Biochemist: The target is a TIGR02453 family protein from Caulobacterales: MTRSAFPGFAAADLAFLTGLAAHNDREWFTAHRAVYDERLKPTLSALIDALNGAFAARDLPLAGDPKKSVFRIHRDVRFSKDKRPYKTHVSATLTRDGQKLSPGLVYVHIEPEGGPAPAFDPETIDPLDPSTLPSAQAAETGYAGSGPFAAAGFYLSERPHIDAFRRAIVADPKGWAAVEKALTAKGLPLEPGEPTKRMPKGFEDQAGGPLEAALKRTRWLVRRPLTGTEIGGAGLADIIADFVADARPLLVFGWKALR

The starting binder is a nanobody, numbered sequentially along its chain: EVQLVESGGGVVQPGGSLRLSCAASGFTFSENWMSWVRQAPGKGPEWVSRISPDGDSKYYADSVKGRFTISRDNSKNTLYLQMNSLRPEDTALYYCARWDFDERSWDSSSQGTLVTVSS

Here is the predicted structure of the unmutated complex.
């Protein structure tokens, strides 16, 4: 039984990711690994535990496992044009059954807030020496990436699941429109979803109609960008859980579709 | 920890057959798209085949279509590649890989298994 509360991601811990982005090699990672193993990864595990509680408090049927729900930081570069051996973020998924990739997920992506080139020199950062740590504001602005965010919905990779979602839209177009309206009312537009160029096979009779754009999607997701202040704060789990509660109409629709 | 261990490689004559296996551990195999990727000497990696988590959707590169069959046994956490009608250009180091949702790329933490097709 865990007794630790989630404290927020400390600037020193996020500075590890900034340093890793600037020195993305095995030698640097090995020299600074203690920050990842002893601070950053345990803080993410604490966030998962806090999210479990925040979801339960809101009757959201989602959970994660502090170990199994976390993605590894290593990359296999053999099959990628990007040859950097390490990810520059930490991340996890929470799902209805606690499995990592079950349909209907919450994805949490933690990295320093994106922005212009760093105001400090990441090559001088030593996470084990407090005198070299940048200010929280400098670390927050010094990483040019996607920034931290949470996402909720259906990232589907299997054709039968994608087609089941499509069939549910066709079977209940008013229910789907209600989902879209509820999301729009909360300022949560669906992500573009990597749409197909042509009508999906088996849905050609919907071409040119009001459902065409929805049926061409392969993903049905909403995203909530996070700020450096939010990821540094102890209230992050509640912020994410409120976002997921706003996404509940999408989750319920898709879970019903994939039964 | 995530492990993928390939086996079944060897030396065969043109027209021969081999069956590759990949034993998986350290992750939920049945949730993952799996693939075979190969790398011939001095060449970049080439995607060969992929299979959906439930095994119902299978895809092949044009160069192997009709000759290779991908399959999986989720109860044994094992991926397979049946390679028939082998040609000298199939000579390569073969890796199994899982789809990394987080990076949207194929990930293998393995050494691969060598297939040599020569007379």
């Amino acid at each position: 039984m865990t007794r630790s509360a989630f404290p927020g991601f400390a600037a020193a811990d996020l500075a590890f990711l900034t340093g890793l982005a600037a020195h993305n090699d095995r030698e640097w990672f090995t020299a600074h690994r203690a920050v990842y193993d002893e601070r950053l990864k345990p803080t993410l595990s604490a966030l998962i535990d806090a999210l479990n509680g925040a979801f339960a408090a809101r009757d959201l049927p989602l959970a994660g496992d502090p170990k199994k729900s976390v993605f590894r930081i290593h990359r296999d570069v053999r099959f990628s044009k990007d040859k950097r051996p390490y990810k520059t973020h930490v991340s996890a998924t929470l799902t209805r059954d606690g499995q990592k990739l079950s349909p209907g997920l919450v994805y949490v992506h933690i990295e320093p807030e994106g922005g212009p080139a760093p105001a400090f020199d990441p090559e001088t950062i030593d996470p084990l020496d407090p005198s070299t740590l940048p200010s929280a504001q400098a670390a927050e602005t010094g990483y040019a990436g996607s920034g931290p965010f949470a996402a909720a919905g259906f990232y589907l990779s299997e054709r039968p699941h994608i087609d089941a979602f499509r069939r549910a839209i066709v079977a209940d177009p008013k229910g789907w429109a209600a989902v879209e309206k509820a999301l729009t009312a909360k300022g949560l537009p669906l992500e573009p979803g990597e749409p197909t160029k042509r009508m999906p096979k088996g849905f050609e009779d919907q071409a040119g109609g009001p459902l065409e754009a929805a049926l061409k999607r392969t993903r049905w997701l909403v995203r909530r960008p996070l700020t450096g202040t939010e990821i540094g704060g102890a209230g992050l789990a509640d912020i994410i859980a409120d976002f997921v509660a706003d996404a509940r109409p999408l989750l319920v629709f898709g879970w019903k579709a994939l039964r | 920890e995530v492990q993928l261990v390939e086996s079944g490689g060897g030396v065969v004559q043109p027209g021969g057959s081999l069956r590759l296996s990949c034993a998986a551990s350290g992750f939920t195999f049945s949730e993952n798209w799996m693939s075979w990727v190969r790398q011939a000497p001095g060449k970049g990696p080439e995607w060969v085949s992929r299979i959906s988590p439930d095994g119902d959707s299978k895809y092949y590169a044009d160069s192997v279509k009709g000759r290779f069959t991908i399959s999986r046994d989720n109860s044994k956490n094992t991926l397979y590649l049946q390679m028939n009608s082998l040609r000298p250009e199939d000579t390569a180091l073969y890796y199994c890989a899982r789809w990394d949702f987080d990076e949207r790329s194929w990930d293998s933490s393995s050494q691969g298994t060598l297939v040599t097709v020569s007379s």

Structural biologist: All structures and binding changes here are computed predictions, with no measurement to confirm them.

Biochemist: What does D107->G do to the binder?

Structural biologist: It is predicted to be harmful. Binder D107 forms a salt bridge with target R72 and rests against target D76, despite their shared charge. With glycine, the binder cannot be placed reliably, which suggests that the salt bridge outweighs the nearby repulsion. The starting design remains the parent.

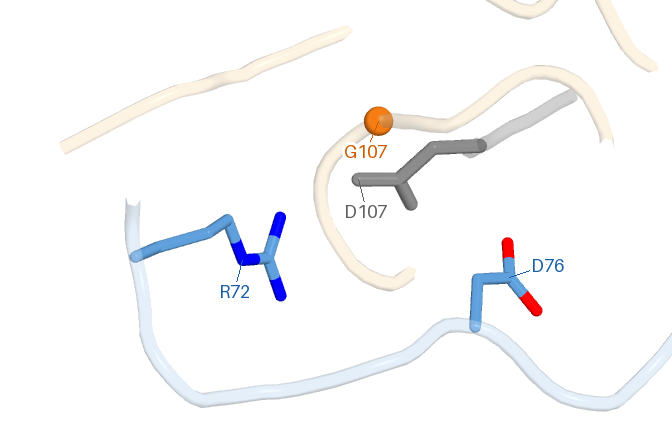
D107->G near target R72 and D76, with the old side chain gray, the new one orange and target residues blue. Dashes in these pictures mark polar contacts in a single prediction; a bond that most other predictions lack is treated as absent in the text.

Biochemist: How about P53->A + D54->M?

Structural biologist: Predicted affinity is higher, and this variant becomes the parent. Before, binder P53 lay against target E158, and binder D54 put a negative charge near it. Now both positions make backbone hydrogen bonds to target E158, and the methionine lies along E158, P160 and H161. Trading repulsion for packing probably helps, though neither mutation can be credited alone.

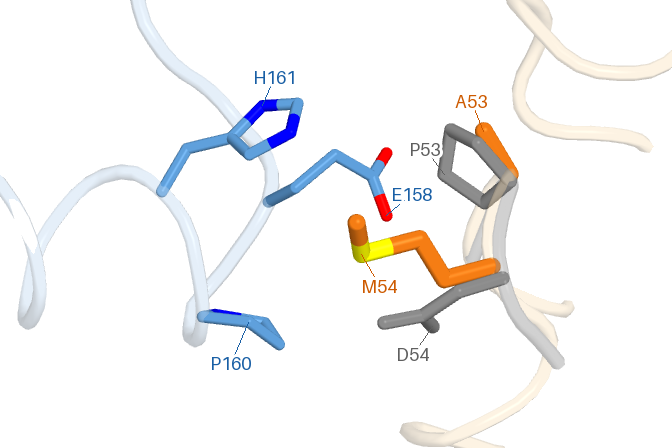
P53->A + D54->M with target E158, P160 and H161.

Biochemist: What happens with W106->M?

Structural biologist: Predicted affinity is far lower. In the parent, binder W106 leans on target L133, while the variant has no dependable binding arrangement. A flexible methionine may be unable to replace the support of the broad, rigid ring.

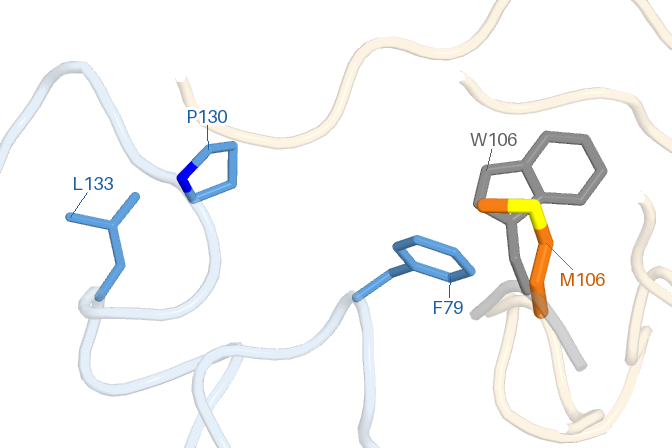
W106->M beside target F79, P130 and L133.

Biochemist: And D100->E?

Structural biologist: That is predicted to be very harmful. Binder D100 makes a salt bridge with target K87, and with glutamate the modelled complex becomes uncertain. The charge is unchanged, so I infer that the site cannot accommodate the extra methylene group.

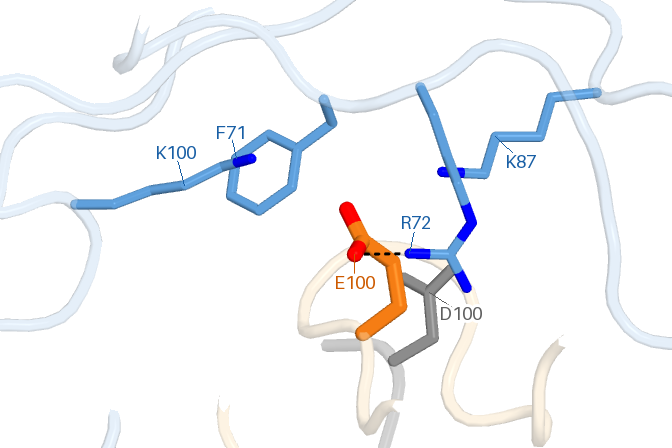
D100->E among target F71, R72, K87 and K100.

Biochemist: How does S52->T + R104->N fare?

Structural biologist: The pair has much lower predicted affinity. Binder residue 52 only grazes target E158 either way. Binder R104 rests on target Y143, whereas the shorter, neutral asparagine just brushes target Y155. Binder E31 also loses its hydrogen bond to the backbone of target S102. Losing arginine's reach and charge could matter, but the two mutations' effects cannot be separated.

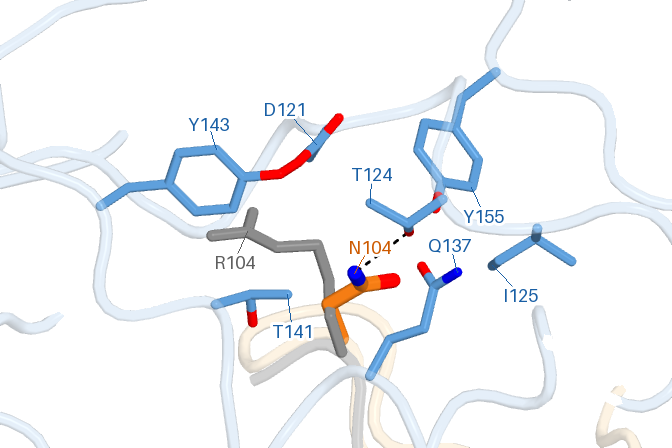
R104->N with nearby target residues, including I125, Y143 and Y155.

Biochemist: What about S52->D by itself?

Structural biologist: Predicted affinity is lower. Where serine hardly meets target E158, aspartate presses a like charge against it. Binder E31 loses the same backbone hydrogen bond, although binder D56 no longer sits near target E158. Repulsion may contribute, or the position may simply need serine's particular size and hydroxyl.

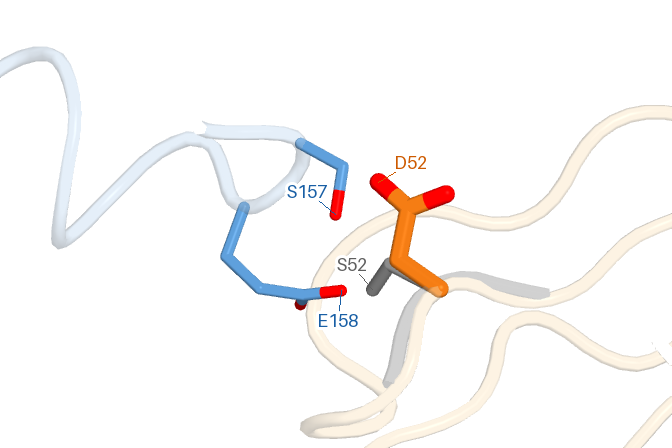
S52->D next to target S157 and E158.

Biochemist: What comes of S108->T?

Structural biologist: The mutation is predicted to be harmful. Binder S108 makes a backbone hydrogen bond to target D76 and touches target F79. Threonine keeps both and adds hydrogen bonds to target D76 and R78, while a backbone bond to that arginine passes from binder S110 to S109. These richer contacts do not explain the result.

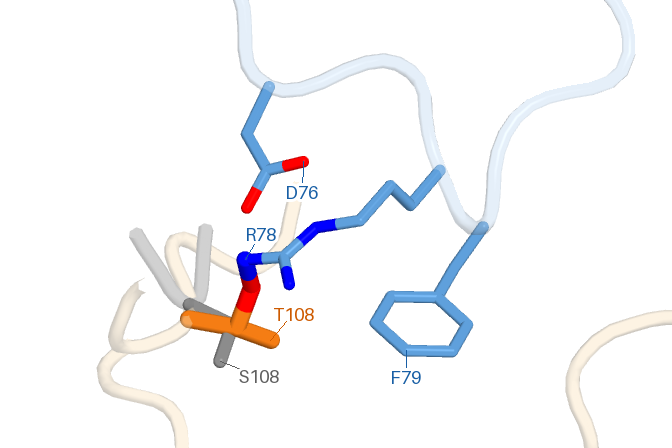
S108->T against target D76, R78 and F79.

Biochemist: And A53->T?

Structural biologist: It lowers predicted affinity. Binder A53 has a backbone hydrogen bond to target E158, which threonine scarcely reaches. Binder E31 also loses contacts with target L101 and S102, although binder R104 gains some with target Y143 and Y155. A branched side chain may change how this loop sits.

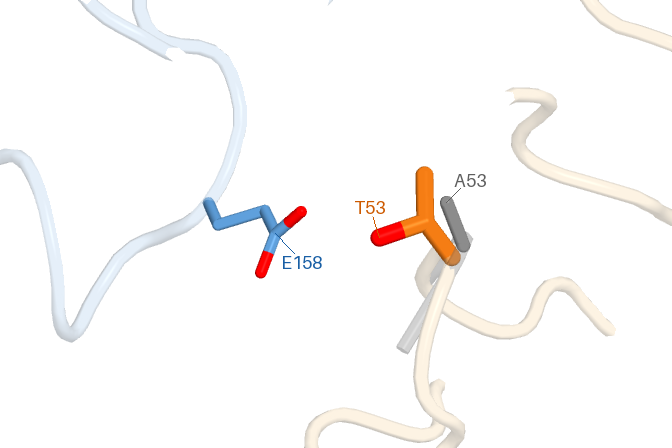
A53->T beside target E158.

Biochemist: How does W106->I compare with the parent?

Structural biologist: Its predicted affinity is lower. Isoleucine meets target F79 where tryptophan met target L133, and the binder shifts. Binder W33, Y59 and R104 gain contacts, but binder T28 loses its hydrogen bond to target Q99, and binder E31 lets go of target L101. Tryptophan may help set the overall orientation.

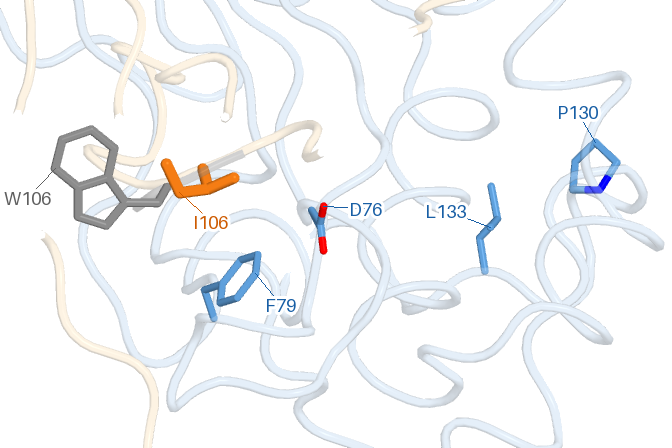
W106->I with target D76, F79, P130 and L133.

Biochemist: What does E31->Q do?

Structural biologist: It is predicted to be helpful and is carried into the new parent. Like glutamate, glutamine lies against target L101 and hydrogen bonds to its backbone and to target S102, though the bond to the S102 backbone goes. No added contact explains the gain. Perhaps a neutral amide costs less to withdraw from water than a carboxylate.

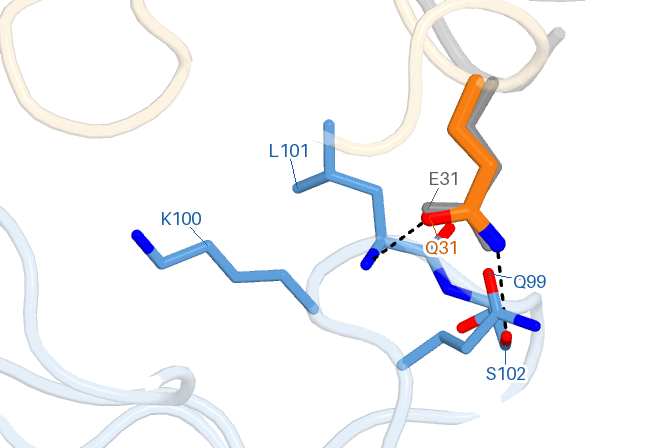
E31->Q alongside target Q99, K100, L101 and S102.

Biochemist: And D102->R?

Structural biologist: Predicted affinity is far lower. Binder D102 nestles against target F71 and H89, forms a salt bridge with target K87, and hydrogen bonds to target H89, S91 and Y107. The arginine variant yields no trustworthy complex. A long, positive side chain presumably cannot satisfy a site suited to a compact carboxylate.

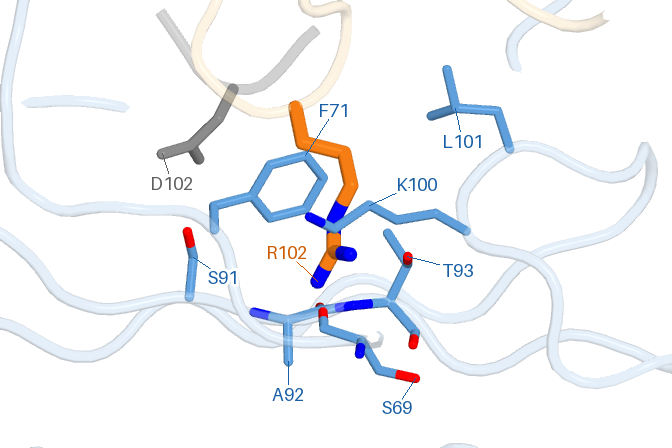
D102->R with nearby target residues, including F71, S91, T93 and L101.

Biochemist: What is the effect of S52->G?

Structural biologist: Glycine is predicted to be harmful here. Both residues make only marginal contact with target E158, but binder W33 loses its packing against target P127, and binder Y59 its hydrogen bond to target R159. Taken with the other substitutions here, this suggests that serine helps position its neighbours.

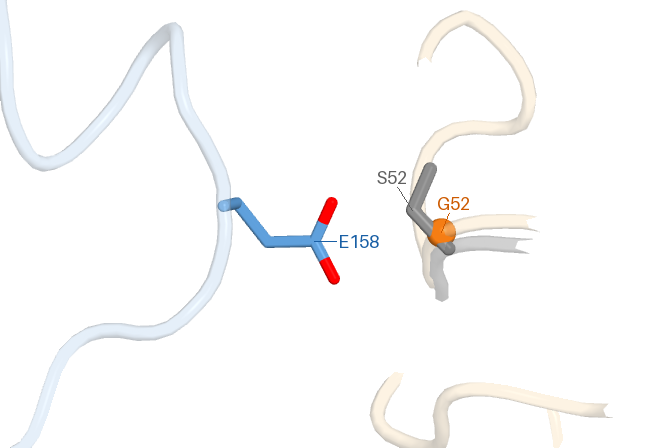
S52->G near target E158.

Biochemist: How about W106->Y?

Structural biologist: This variant has much lower predicted affinity. In the current parent, binder W106 only skims target D76 and F79. Tyrosine settles against that phenylalanine and makes a backbone-to-backbone hydrogen bond with the aspartate. However, the binder shifts, and while its W33 and Y59 gain contacts, its Q31 loses hold of target L101 and S102. Tryptophan again seems to matter for orientation, which even another aromatic ring does not preserve.

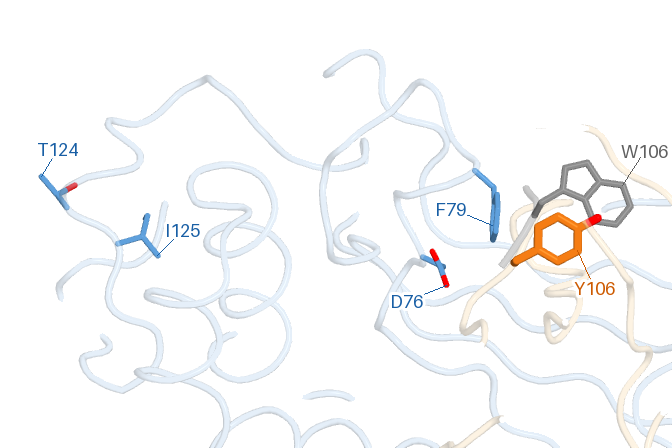
W106->Y among target D76, F79, T124 and I125.

Biochemist: What happens with E103->D?

Structural biologist: Predicted affinity is higher, making this the parent. Either acid forms a salt bridge with target R75 and sits against target R75 and K87. Nearby, binder S109 gains a backbone hydrogen bond to target D76, while binder S108 loses its bonds to target R78. The shorter acid may hold the salt bridge with less flexibility to give up, but the contacts leave the cause open.

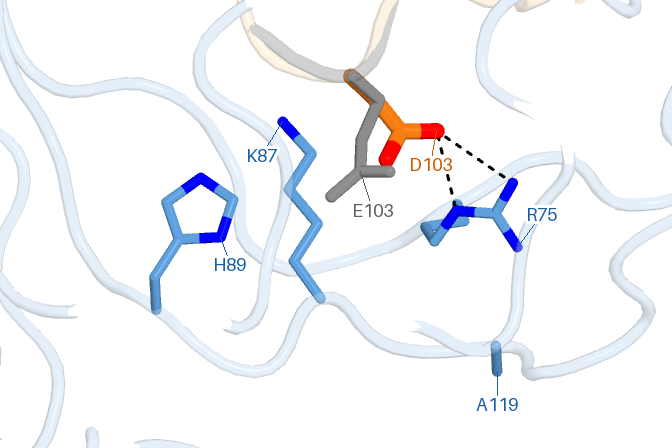
E103->D with target R75, K87, H89 and A119.

Biochemist: And T28->S?

Structural biologist: It is predicted to be harmless, with about the same affinity, so the parent keeps T28. Both residues hardly reach target Q99, and threonine's methyl group apparently contributes little.

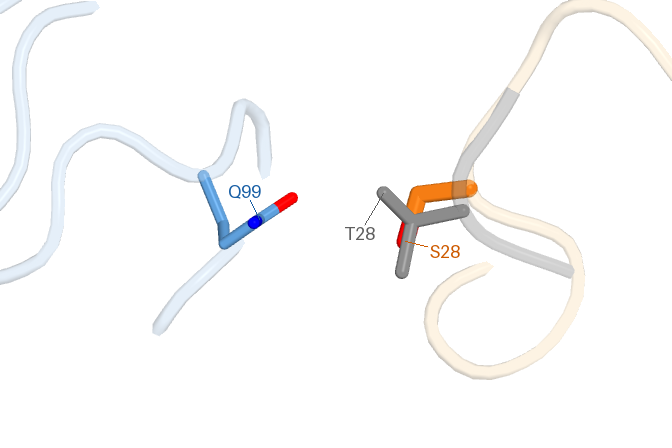
T28->S beside target Q99.

Biochemist: Which design is best overall?

Structural biologist: The one carrying E31->Q + P53->A + D54->M + E103->D. Its predicted affinity is far higher than the starting design's, and its interface is modelled with confidence. Its sequence is: EVQLVESGGGVVQPGGSLRLSCAASGFTFSQNWMSWVRQAPGKGPEWVSRISAMGDSKYYADSVKGRFTISRDNSKNTLYLQMNSLRPEDTALYYCARWDFDDRSWDSSSQGTLVTVSS

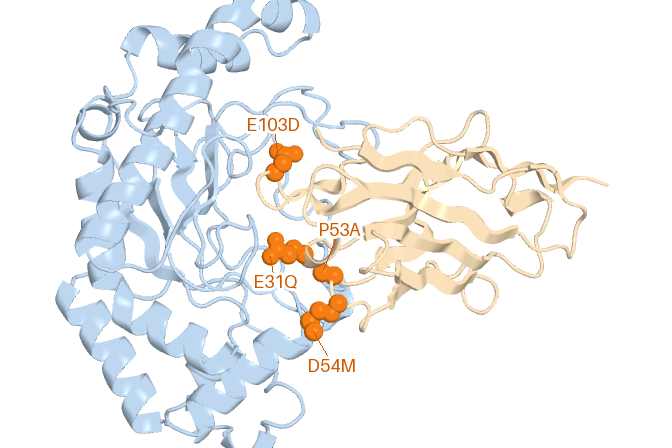
The whole final complex, with the target pale blue, the binder pale orange and side chains that differ from the start as orange spheres.

Biochemist: So what does this target want from a binder?

Structural biologist: The predictions favor short acids facing its basic residues: binder D100 and D102 at target K87, binder D103 at target R75, and binder D107 at target R72. Nonpolar contacts accompany them, with binder F101 against target F71, L101, Y107 and Y155, and binder V37, P45 and Y95 around target F79, though no variant tests those positions.

Near target E158, the predictions favor a small binder A53 together with an uncharged M54. They prefer neutral binder Q31 against target L101 and S102, and keep binder S52 and W106 despite their sparse direct contacts. Binder R104, which reaches target Y143 and E194 in the final model, also looks worth keeping, although it is never mutated alone.

They disfavor removing the binder's acid at 107, lengthening it at 100 or reversing its charge at 102, as well as an acid at 52 or threonine at 53 or 108. Extra contacts at a mutated position do not ensure higher predicted affinity, especially when the rest of the binder moves.